# Nanobody variants against a Cryptosporangium MarR regulator

The target is a MarR family DNA-binding transcriptional regulator from Cryptosporangium.

Target sequence: MTDERPIGYWVKSVDRLLEEVFERALTERRIARRHWQTMNVLAAGPRTVAEIAEQLTPFLGADTISAPEVLADLRELGWIAVPDGRYALTEDGQSALESLRAEVLGLRRQATDGVSDEDYRTTVATLRRMSENLHTVG

Starting nanobody (VHH) sequence: EVQLVESGGGLVQPGGSLRLSCAASGFTFSSYSMSWVRQAPGKGLEWIGRIYDDGDTVYNPSLQSLVTISRDNSKNTLYLQMNSLRAEDTATYYCAREDPLWPGYDYWGQGTTVTVSS

The predicted pose of the binder on its target:
Amino acid sequence: MTDERPIGYWVKSVDRLLEEVFERALTERRIARRHWQTMNVLAAGPRTVAEIAEQLTPFLGADTISAPEVLADLRELGWIAVPDGRYALTEDGQSALESLRAEVLGLRRQATDGVSDEDYRTTVATLRRMSENLHTVG
Amino acid sequence: EVQLVESGGGLVQPGGSLRLSCAASGFTFSSYSMSWVRQAPGKGLEWIGRIYDDGDTVYNPSLQSLVTISRDNSKNTLYLQMNSLRAEDTATYYCAREDPLWPGYDYWGQGTTVTVSS
């Protein structure tokens, strides 16, 4: 009881572990977070290169791989094509995305085992408020 | 399955106002944070803001005075109110669902286009 870790310990631990778990699942399929994000955008419909989310990288915590590199990797895997000047998921790409979504859902459920929806919401709200407070600390 | 459908775009005159809607289906809308993102012609994506499941919002500081994000969980609908529109606000506007654990969006809408022109 007197040996409780402070919040900073747990924040760092959860951040690192979430990243490791997610990246491992993606690496098994030879992709990274930017590929996953791009496939999710394309699932809603065809997109041009300009419509793919490069400016969200700092907000999303994505690595430095460029949109053209991501698209090249996905084309090499056979998961996207450019039939009419717009990138779209192939049938194989849609199947791969569905498999990835099922695995990510499973990882999400494991990571939140024993965490109620209310506790999750409160945790996010608390961390958000702390983040806002810290941005104003000089 | 999960679907996000934006609507309400169109032609509007400078100084005008417009409200966009995003209809959500295939998931428990009330449990997710949502964002609005826009893309001007020839430009990259620009984040507008986020609304949490409890209704709290955070905005891109450069757009904060021009936009208001709201949600109606009983209608599974996300809204973006825009005021004092300018030509530089011409863009395609997307709604996106945030992943609950990992930074990023796992589902996007097709977008709705807003053109601000005389």
């Amino acid at each position: 009881m007197t040996d409780e870790r402070p919040i900073g310990y747990w924040v760092k631990s959860v951040d690192r572990l979430l990243e490791e778990v997610f990246e491992r699942a993606l690496t098994e399929r030879r992709i990274a977070r930017r590929h996953w994000q791009t496939m999710n955008v394309l699932a809603a419909g065809p997109r041009t290169v300009a419509e793919i989310a490069e400016q969200l990288t700092p907000f999303l915590g994505a690595d430095t791989i460029s949109a053209p590199e991501v698209l090249a990797d996905l084309r090499e895997l056979g998961w996207i094509a450019v039939p009419d000047g717009r990138y779209a998921l192939t049938e194989d790409g849609q199947s791969a995305l569905e498999s990835l979504r099922a695995e990510v859902l499973g990882l999400r459920r494991q990571a939140t085992d024993g965490v109620s929806d209310e506790d999750y919401r409160t945790t996010v709200a608390t961390l958000r408020r702390m983040s806002e407070n810290l941005h104003t600390v000089g | 399955e999960v679907q996000l459908v934006e609507s309400g775009g169109g032609l509007v005159q400078p100084g005008g106002s417009l409200r966009l809607s995003c209809a959500a289906s295939g998931f428990t809308f009330s449990s997710y944070s949502m964002s609005w993102v826009r893309q001007a012609p020839g430009k990259g994506l620009e984040w507008i803001g986020r609304i949490y499941d409890d209704g709290d919002t955070v905005y891109n500081p450069s757009l904060q005075s021009l936009v208001t994000i709201s949600r109606d969980n009983s209608k599974n609908t996300l809204y973006l109110q825009m005021n004092s529109l300018r030509a530089e606000d011409t863009a395609t506007y997307y709604c996106a669902r945030e992943d609950p654990l990992w930074p990023g969006y796992d589902y996007w809408g097709q977008g709705t286009t807003v053109t601000v022109s005389s």

All structures and outcomes here are computed predictions, and none has been tested experimentally.

## Trial 1: Position 106

The binder receives leucine in place of Asp106, a CDR3 residue that forms a salt bridge with target Arg108 and a backbone hydrogen bond to target Arg101. Placed in the parent (the best design so far, here the starting sequence), leucine shifts predicted binding very unfavorably. No reliable bound arrangement emerges. The likely cost is the loss of a negative charge that offsets the repulsion between target Arg108 and binder Arg97. Asp106 stays.

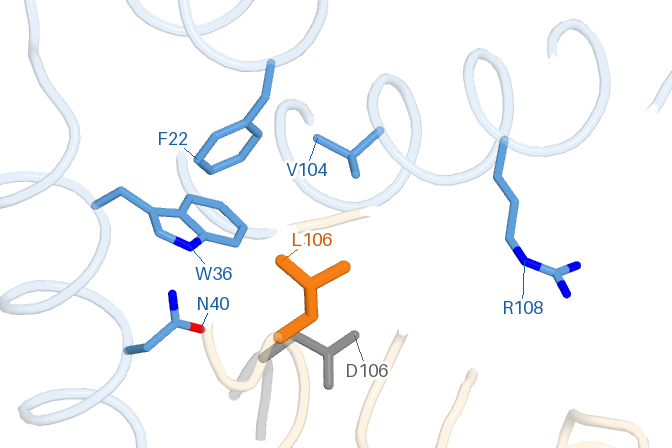
Leucine (orange) in place of Asp106 (gray), with target Phe22, Trp36, Asn40, Val104 and Arg108 in blue. Only one of the repeated predictions is pictured each time, with dashes for its possible hydrogen bonds; the text goes by what most predictions agree on, which may be fewer bonds.

## Trial 2: Positions 50 and 107

This trial combines tryptophan in place of Arg50 in CDR2 with lysine in place of Tyr107 in CDR3. Arg50 has no consistent partner, while Tyr107 rests against target Arg101. The variant is predicted to be a worse binder than the parent and is dropped. Its position on the target is uncertain. Lysine may trade aromatic packing for repulsion from Arg101, but either replacement could be responsible.

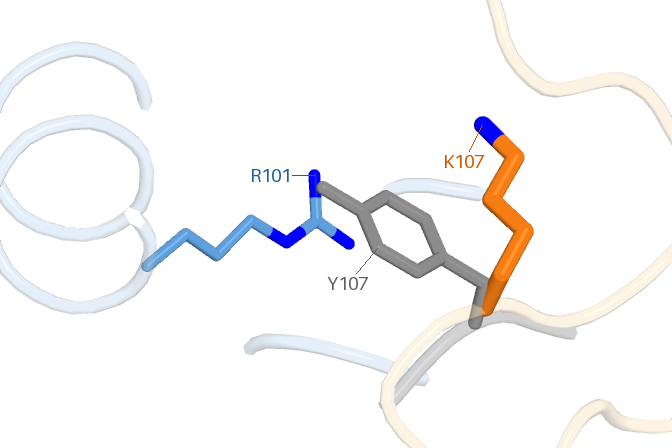
Lysine in place of Tyr107, with target Arg101.

## Trial 3: Position 102

CDR3 takes leucine in place of Trp102, which lies against target Leu18, Phe22, Arg33, Val104, Leu107 and Arg108 and hydrogen-bonds to the Leu18 backbone. Predicted affinity stands far below that of the parent, so Trp102 remains. The complex cannot be modelled with confidence. Leucine is probably too small for this largely hydrophobic pocket between helices, and its side chain cannot donate a hydrogen bond.

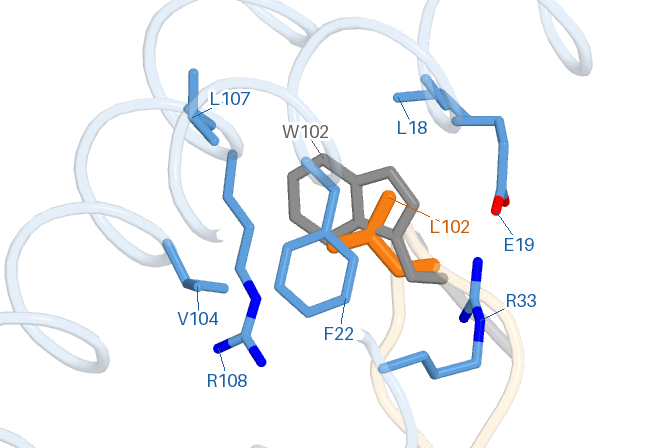
Leucine in place of Trp102, with target Leu18, Glu19, Phe22, Arg33, Val104, Leu107 and Arg108.

## Trial 4: Position 105

The replacement is phenylalanine in place of Tyr105, a CDR3 residue that only grazes target Asn40. It shifts predicted binding favorably, and the variant becomes the parent. Phe105 settles against Leu56 and Phe59 in a target loop, and binder Gln39 gains a hydrogen bond to target Arg47. Without a hydroxyl, which is costly to bury, the ring plausibly suits this nonpolar patch better.

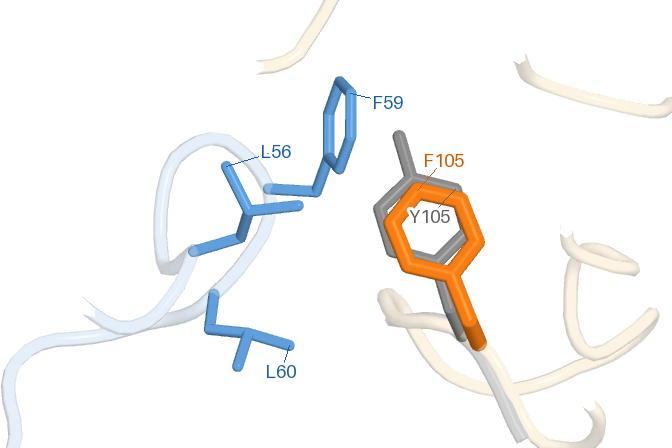
Phenylalanine in place of Tyr105, with target Leu56, Phe59 and Leu60.

## Trial 5: Position 101

This variant carries tryptophan in place of Leu101, whose side chain reaches from CDR3 to target Leu18, Arg108 and Tyr120. As modelled, it looks like a worse binder than the parent, which is kept. The indole touches target Leu18, Arg108, Ala111 and Thr112 but misses Tyr120. Binder Trp102 also loses target Leu107, and binder Gln39 loses its bond to target Arg47, suggesting that the extra bulk disturbs the wider fit.

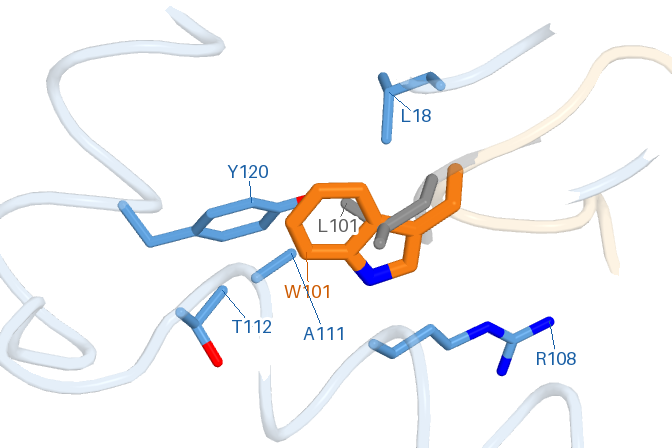
Tryptophan in place of Leu101, with target Leu18, Arg108, Ala111, Thr112 and Tyr120.

## Trial 6: Position 106

Alanine in place of Asp106 removes a CDR3 carboxylate paired with target Arg108, at a position whose backbone bonds to target Arg101. Computed affinity falls far below the parent's, and Asp106 is retained. There is no dependable structure to inspect. Since small alanine and larger leucine both fare badly, lost charge is a likelier cause than crowding.

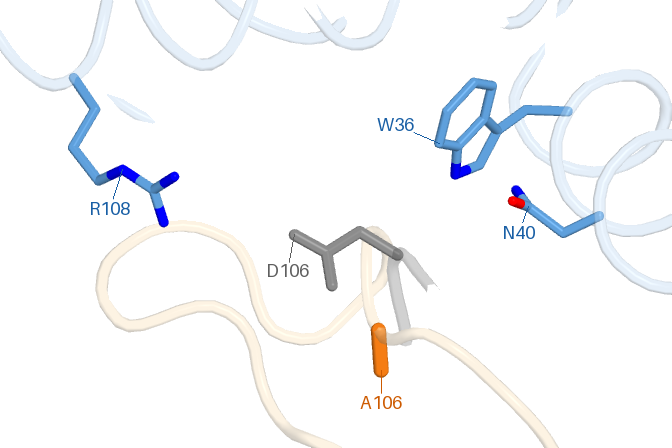
Alanine in place of Asp106, with target Trp36, Asn40 and Arg108.

## Trial 7: Position 31

CDR1 receives tyrosine in place of Ser31, which makes no lasting contact with the target. The replacement leaves predicted binding about where it was and is not carried forward. Tyr31 meets target Asp117 and binder Glu98 meets target Phe59, while binder Gln39 loses its hydrogen bond to target Arg47. These changes may cancel, or each may matter little.

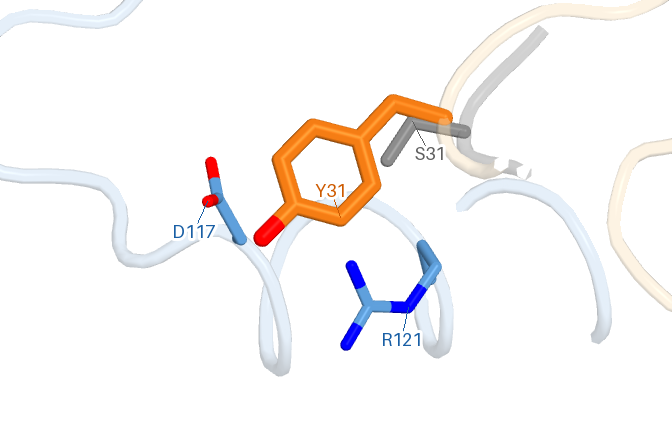
Tyrosine in place of Ser31, with target Asp117 and Arg121.

## Trial 8: Positions 101 and 106

Glutamine in place of Leu101 accompanies glycine in place of Asp106, both in CDR3. The leucine contacts target Leu18, Arg108 and Tyr120, and the aspartate engages target Arg101 and Arg108. The variant is expected to be a much worse binder than the parent and is set aside. Its binding mode is unresolved. Losing Asp106 could suffice, judging by earlier trials, although a polar amide at a hydrophobic site and a more flexible loop may add to the cost.

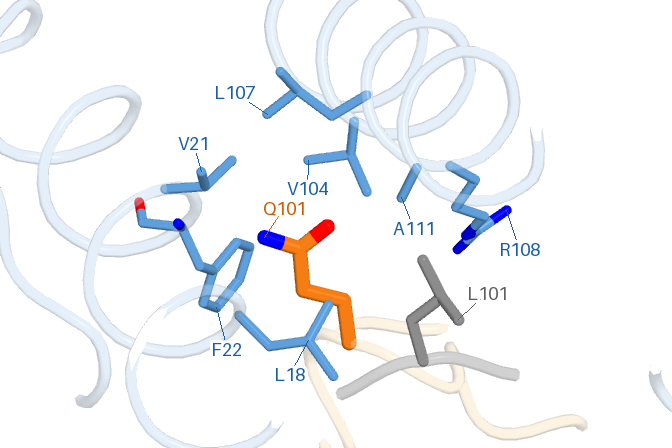
Glutamine in place of Leu101, overlaid on the parent's pose, with target Leu18, Val21, Phe22, Val104, Leu107, Arg108 and Ala111.

## Trial 9: Positions 58 and 99

The binder takes aspartate in place of Val58 in CDR2 and glutamate in place of Asp99 in CDR3. Val58 has no regular target contact, whereas Asp99 forms a salt bridge with target Arg108. Predicted affinity stands above that of the parent, and both replacements are carried forward.

Asp58 also lacks a steady partner, and Glu99 keeps the salt bridge. Target Arg108 gains a hydrogen bond from binder Tyr32 and loses its salt bridge with binder Asp106. The longer acid may reorganize the groups around this arginine, though the trial cannot separate the two replacements.

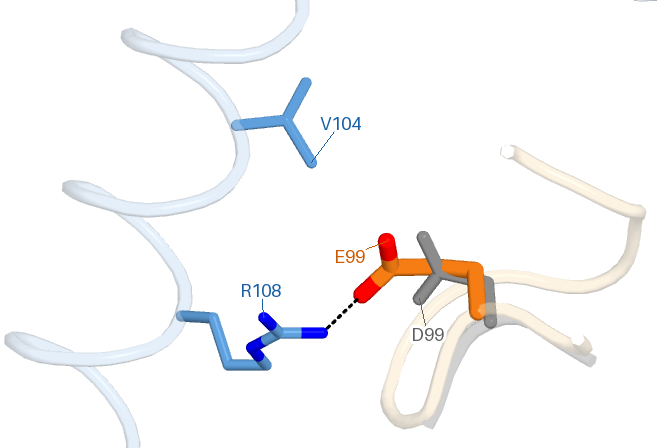
Glutamate in place of Asp99, with target Val104 and Arg108.

## Trial 10: Position 105

Arginine in place of Phe105 puts a charged group where the CDR3 ring leans on target Leu56. It shifts computed binding sharply for the worse, so Phe105 stays. The binder cannot be placed reliably. A guanidinium group is presumably a poor match for the nonpolar patch, and it adds positive charge to an interface already rich in target arginines.

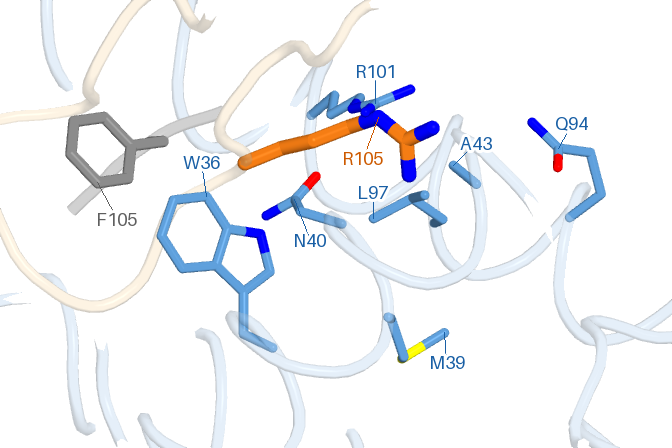
Arginine in place of Phe105, overlaid on the parent's pose, with target Trp36, Met39, Asn40, Ala43, Gln94, Leu97 and Arg101.

## Trial 11: Position 101

Valine in place of Leu101 shortens the CDR3 side chain that touches target Leu18, Arg108 and Tyr120. In the prediction, this variant looks like a weaker binder than the parent, and it is dropped. Val101 keeps Leu18 and Arg108 but loses Tyr120, while binder Phe105 picks up target Phe59. Tryptophan also loses Tyr120, so leucine's particular length and shape appear to matter.

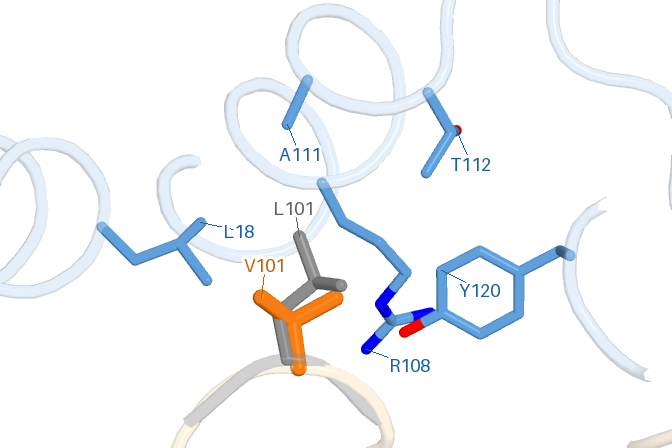
Valine in place of Leu101, with target Leu18, Arg108, Ala111, Thr112 and Tyr120.

## Trial 12: Position 102

Glycine in place of Trp102 removes the CDR3 indole, which in this parent bonds to the backbone of target Leu18 and sits among target Leu18, Phe22, Val104, Leu107 and Arg108. Expected affinity lies far below the parent's, and Trp102 is kept. No well-defined complex results. An empty pocket and a looser loop are plausible causes, and together with the leucine result this points to the indole as an anchor.

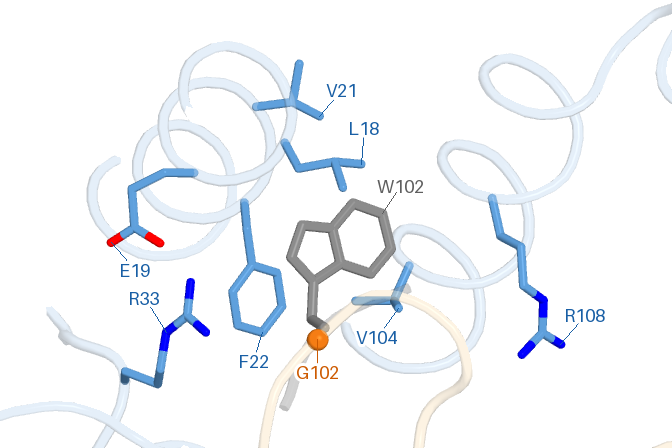
Glycine in place of Trp102, overlaid on the parent's pose, with target Leu18, Glu19, Val21, Phe22, Arg33, Val104 and Arg108.

## Trial 13: Positions 100 and 105

CDR3 receives lysine in place of Pro100 and tyrosine in place of Phe105. Pro100 touches target Arg108 and bonds through its backbone to target Tyr120, while Phe105 contacts target Leu56. Together the replacements leave predicted binding roughly unchanged, and the parent stands. Lys100 preserves the proline's contacts, but Tyr105 gives up Leu56 and only brushes target Asn40. Given the earlier preference for phenylalanine, lysine may be offsetting a loss, but it is not tested alone.

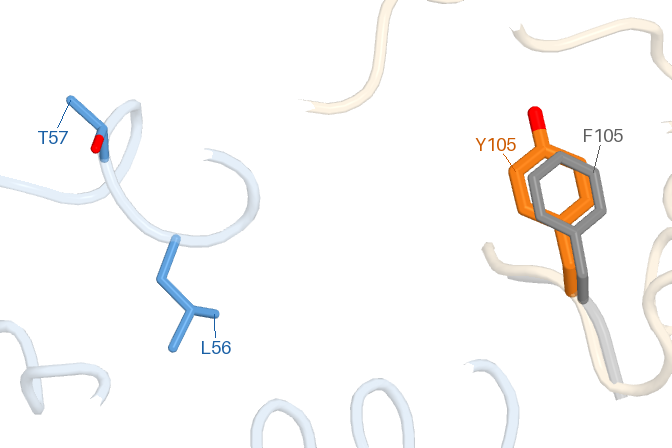
Tyrosine in place of Phe105, with target Leu56 and Thr57.

## Trial 14: Position 99

The replacement is tryptophan in place of Glu99, the CDR3 acid paired with target Arg108. The variant is modelled as a far poorer binder than the parent, so Glu99 remains. Its contacts are too uncertain to assign. Tryptophan cannot form the salt bridge, and its bulk probably crowds the binder residues gathered around the arginine.

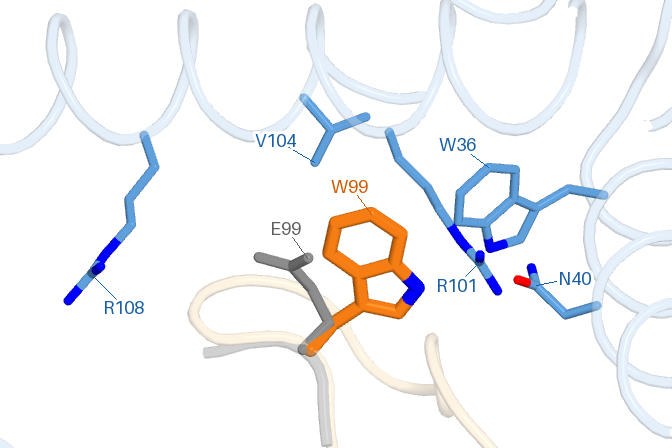
Tryptophan in place of Glu99, with target Trp36, Asn40, Arg101, Val104 and Arg108.

## Trial 15: Position 105

Valine in place of Phe105 exchanges the CDR3 ring on target Leu56 for a small, branched side chain. Predicted affinity stands below that of the parent, which is retained. Val105 scarcely reaches target Asn40 and misses Leu56. Elsewhere, binder Gln110 gains packing and a hydrogen bond with target Ala44, and binder Asp53 loses its salt bridge to target Arg121. Hydrophobicity alone seems insufficient without the reach to meet the target loop.

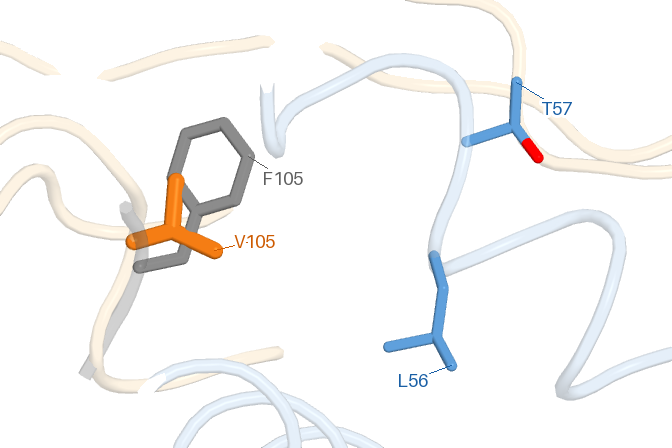
Valine in place of Phe105, with target Leu56 and Thr57.

## Trial 16: Position 53

CDR2 takes threonine in place of Asp53, which forms a salt bridge with target Arg121. The replacement shifts predicted binding favorably and joins the parent. Thr53 makes only glancing contact with Arg121, so the contacts do not explain the gain. One possibility is that this salt bridge does not repay the cost of stripping water from the aspartate.

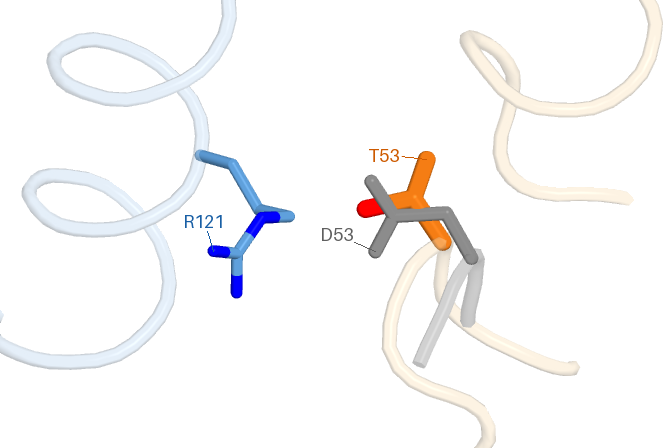
Threonine in place of Asp53, with target Arg121.

## Trial 17: Position 99

Aspartate in place of Glu99 shortens the CDR3 acid that, in this parent, pairs with target Arg108 and lies against target Val104. The variant is predicted to be a worse binder than the parent, and Glu99 stays. Asp99 keeps the salt bridge but loses Val104. Binder Asp106 regains its bridge to Arg108, while binder Tyr32 no longer packs against that arginine. With Asp58 unchanged, this trial isolates a benefit from glutamate, probably owing to its extra reach.

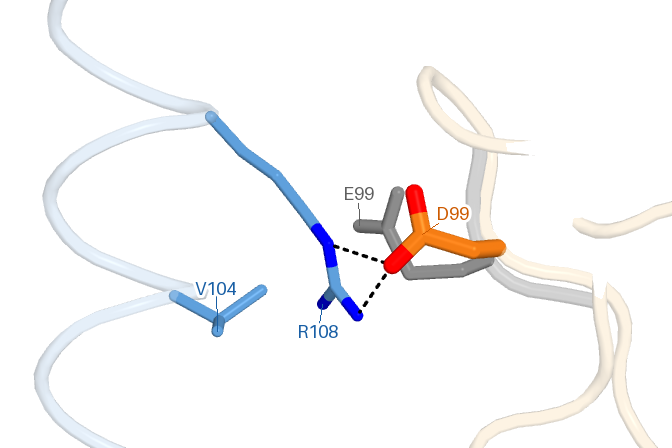
Aspartate in place of Glu99, with target Val104 and Arg108.

## What the predictions favor for this target

The best design is the trial 16 variant, which differs from the start by Thr53, Asp58, Glu99 and Phe105. It is predicted to bind far better than the starting nanobody, with moderate confidence in its modelled interface.

Final sequence: EVQLVESGGGLVQPGGSLRLSCAASGFTFSSYSMSWVRQAPGKGLEWIGRIYTDGDTDYNPSLQSLVTISRDNSKNTLYLQMNSLRAEDTATYYCAREEPLWPGFDYWGQGTTVTVSS

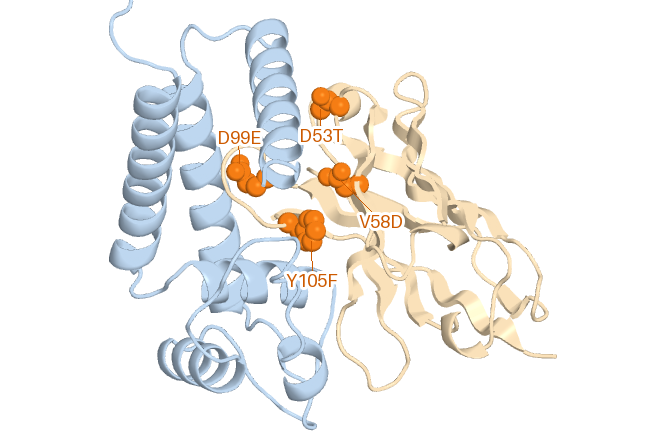
The final complex, with the target in pale blue, the binder in pale orange and side chains that differ from the start as orange spheres.

The predictions favor an interface carried by CDR3. Binder position 102 calls for tryptophan to fill the pocket around target Leu18 and Phe22. Position 101 prefers leucine, which reaches target Tyr120, and position 105 prefers phenylalanine against target Leu56.

Target Arg108 favors nearby acids, with glutamate ahead of aspartate at binder position 99. Aspartate is favored at 106, although it is only replaced in parents carrying Asp99, and its salt bridge is absent from the final design. In CDR2, threonine is preferred to aspartate at 53, while Asp58 has no demonstrated benefit of its own. Position 31 accepts tyrosine, and position 100 may accept lysine.

The predictions argue against shrinking binder Trp102, resizing Leu101, placing a small or positively charged side chain at 105, and exchanging the acids at 99 or 106 for nonpolar residues.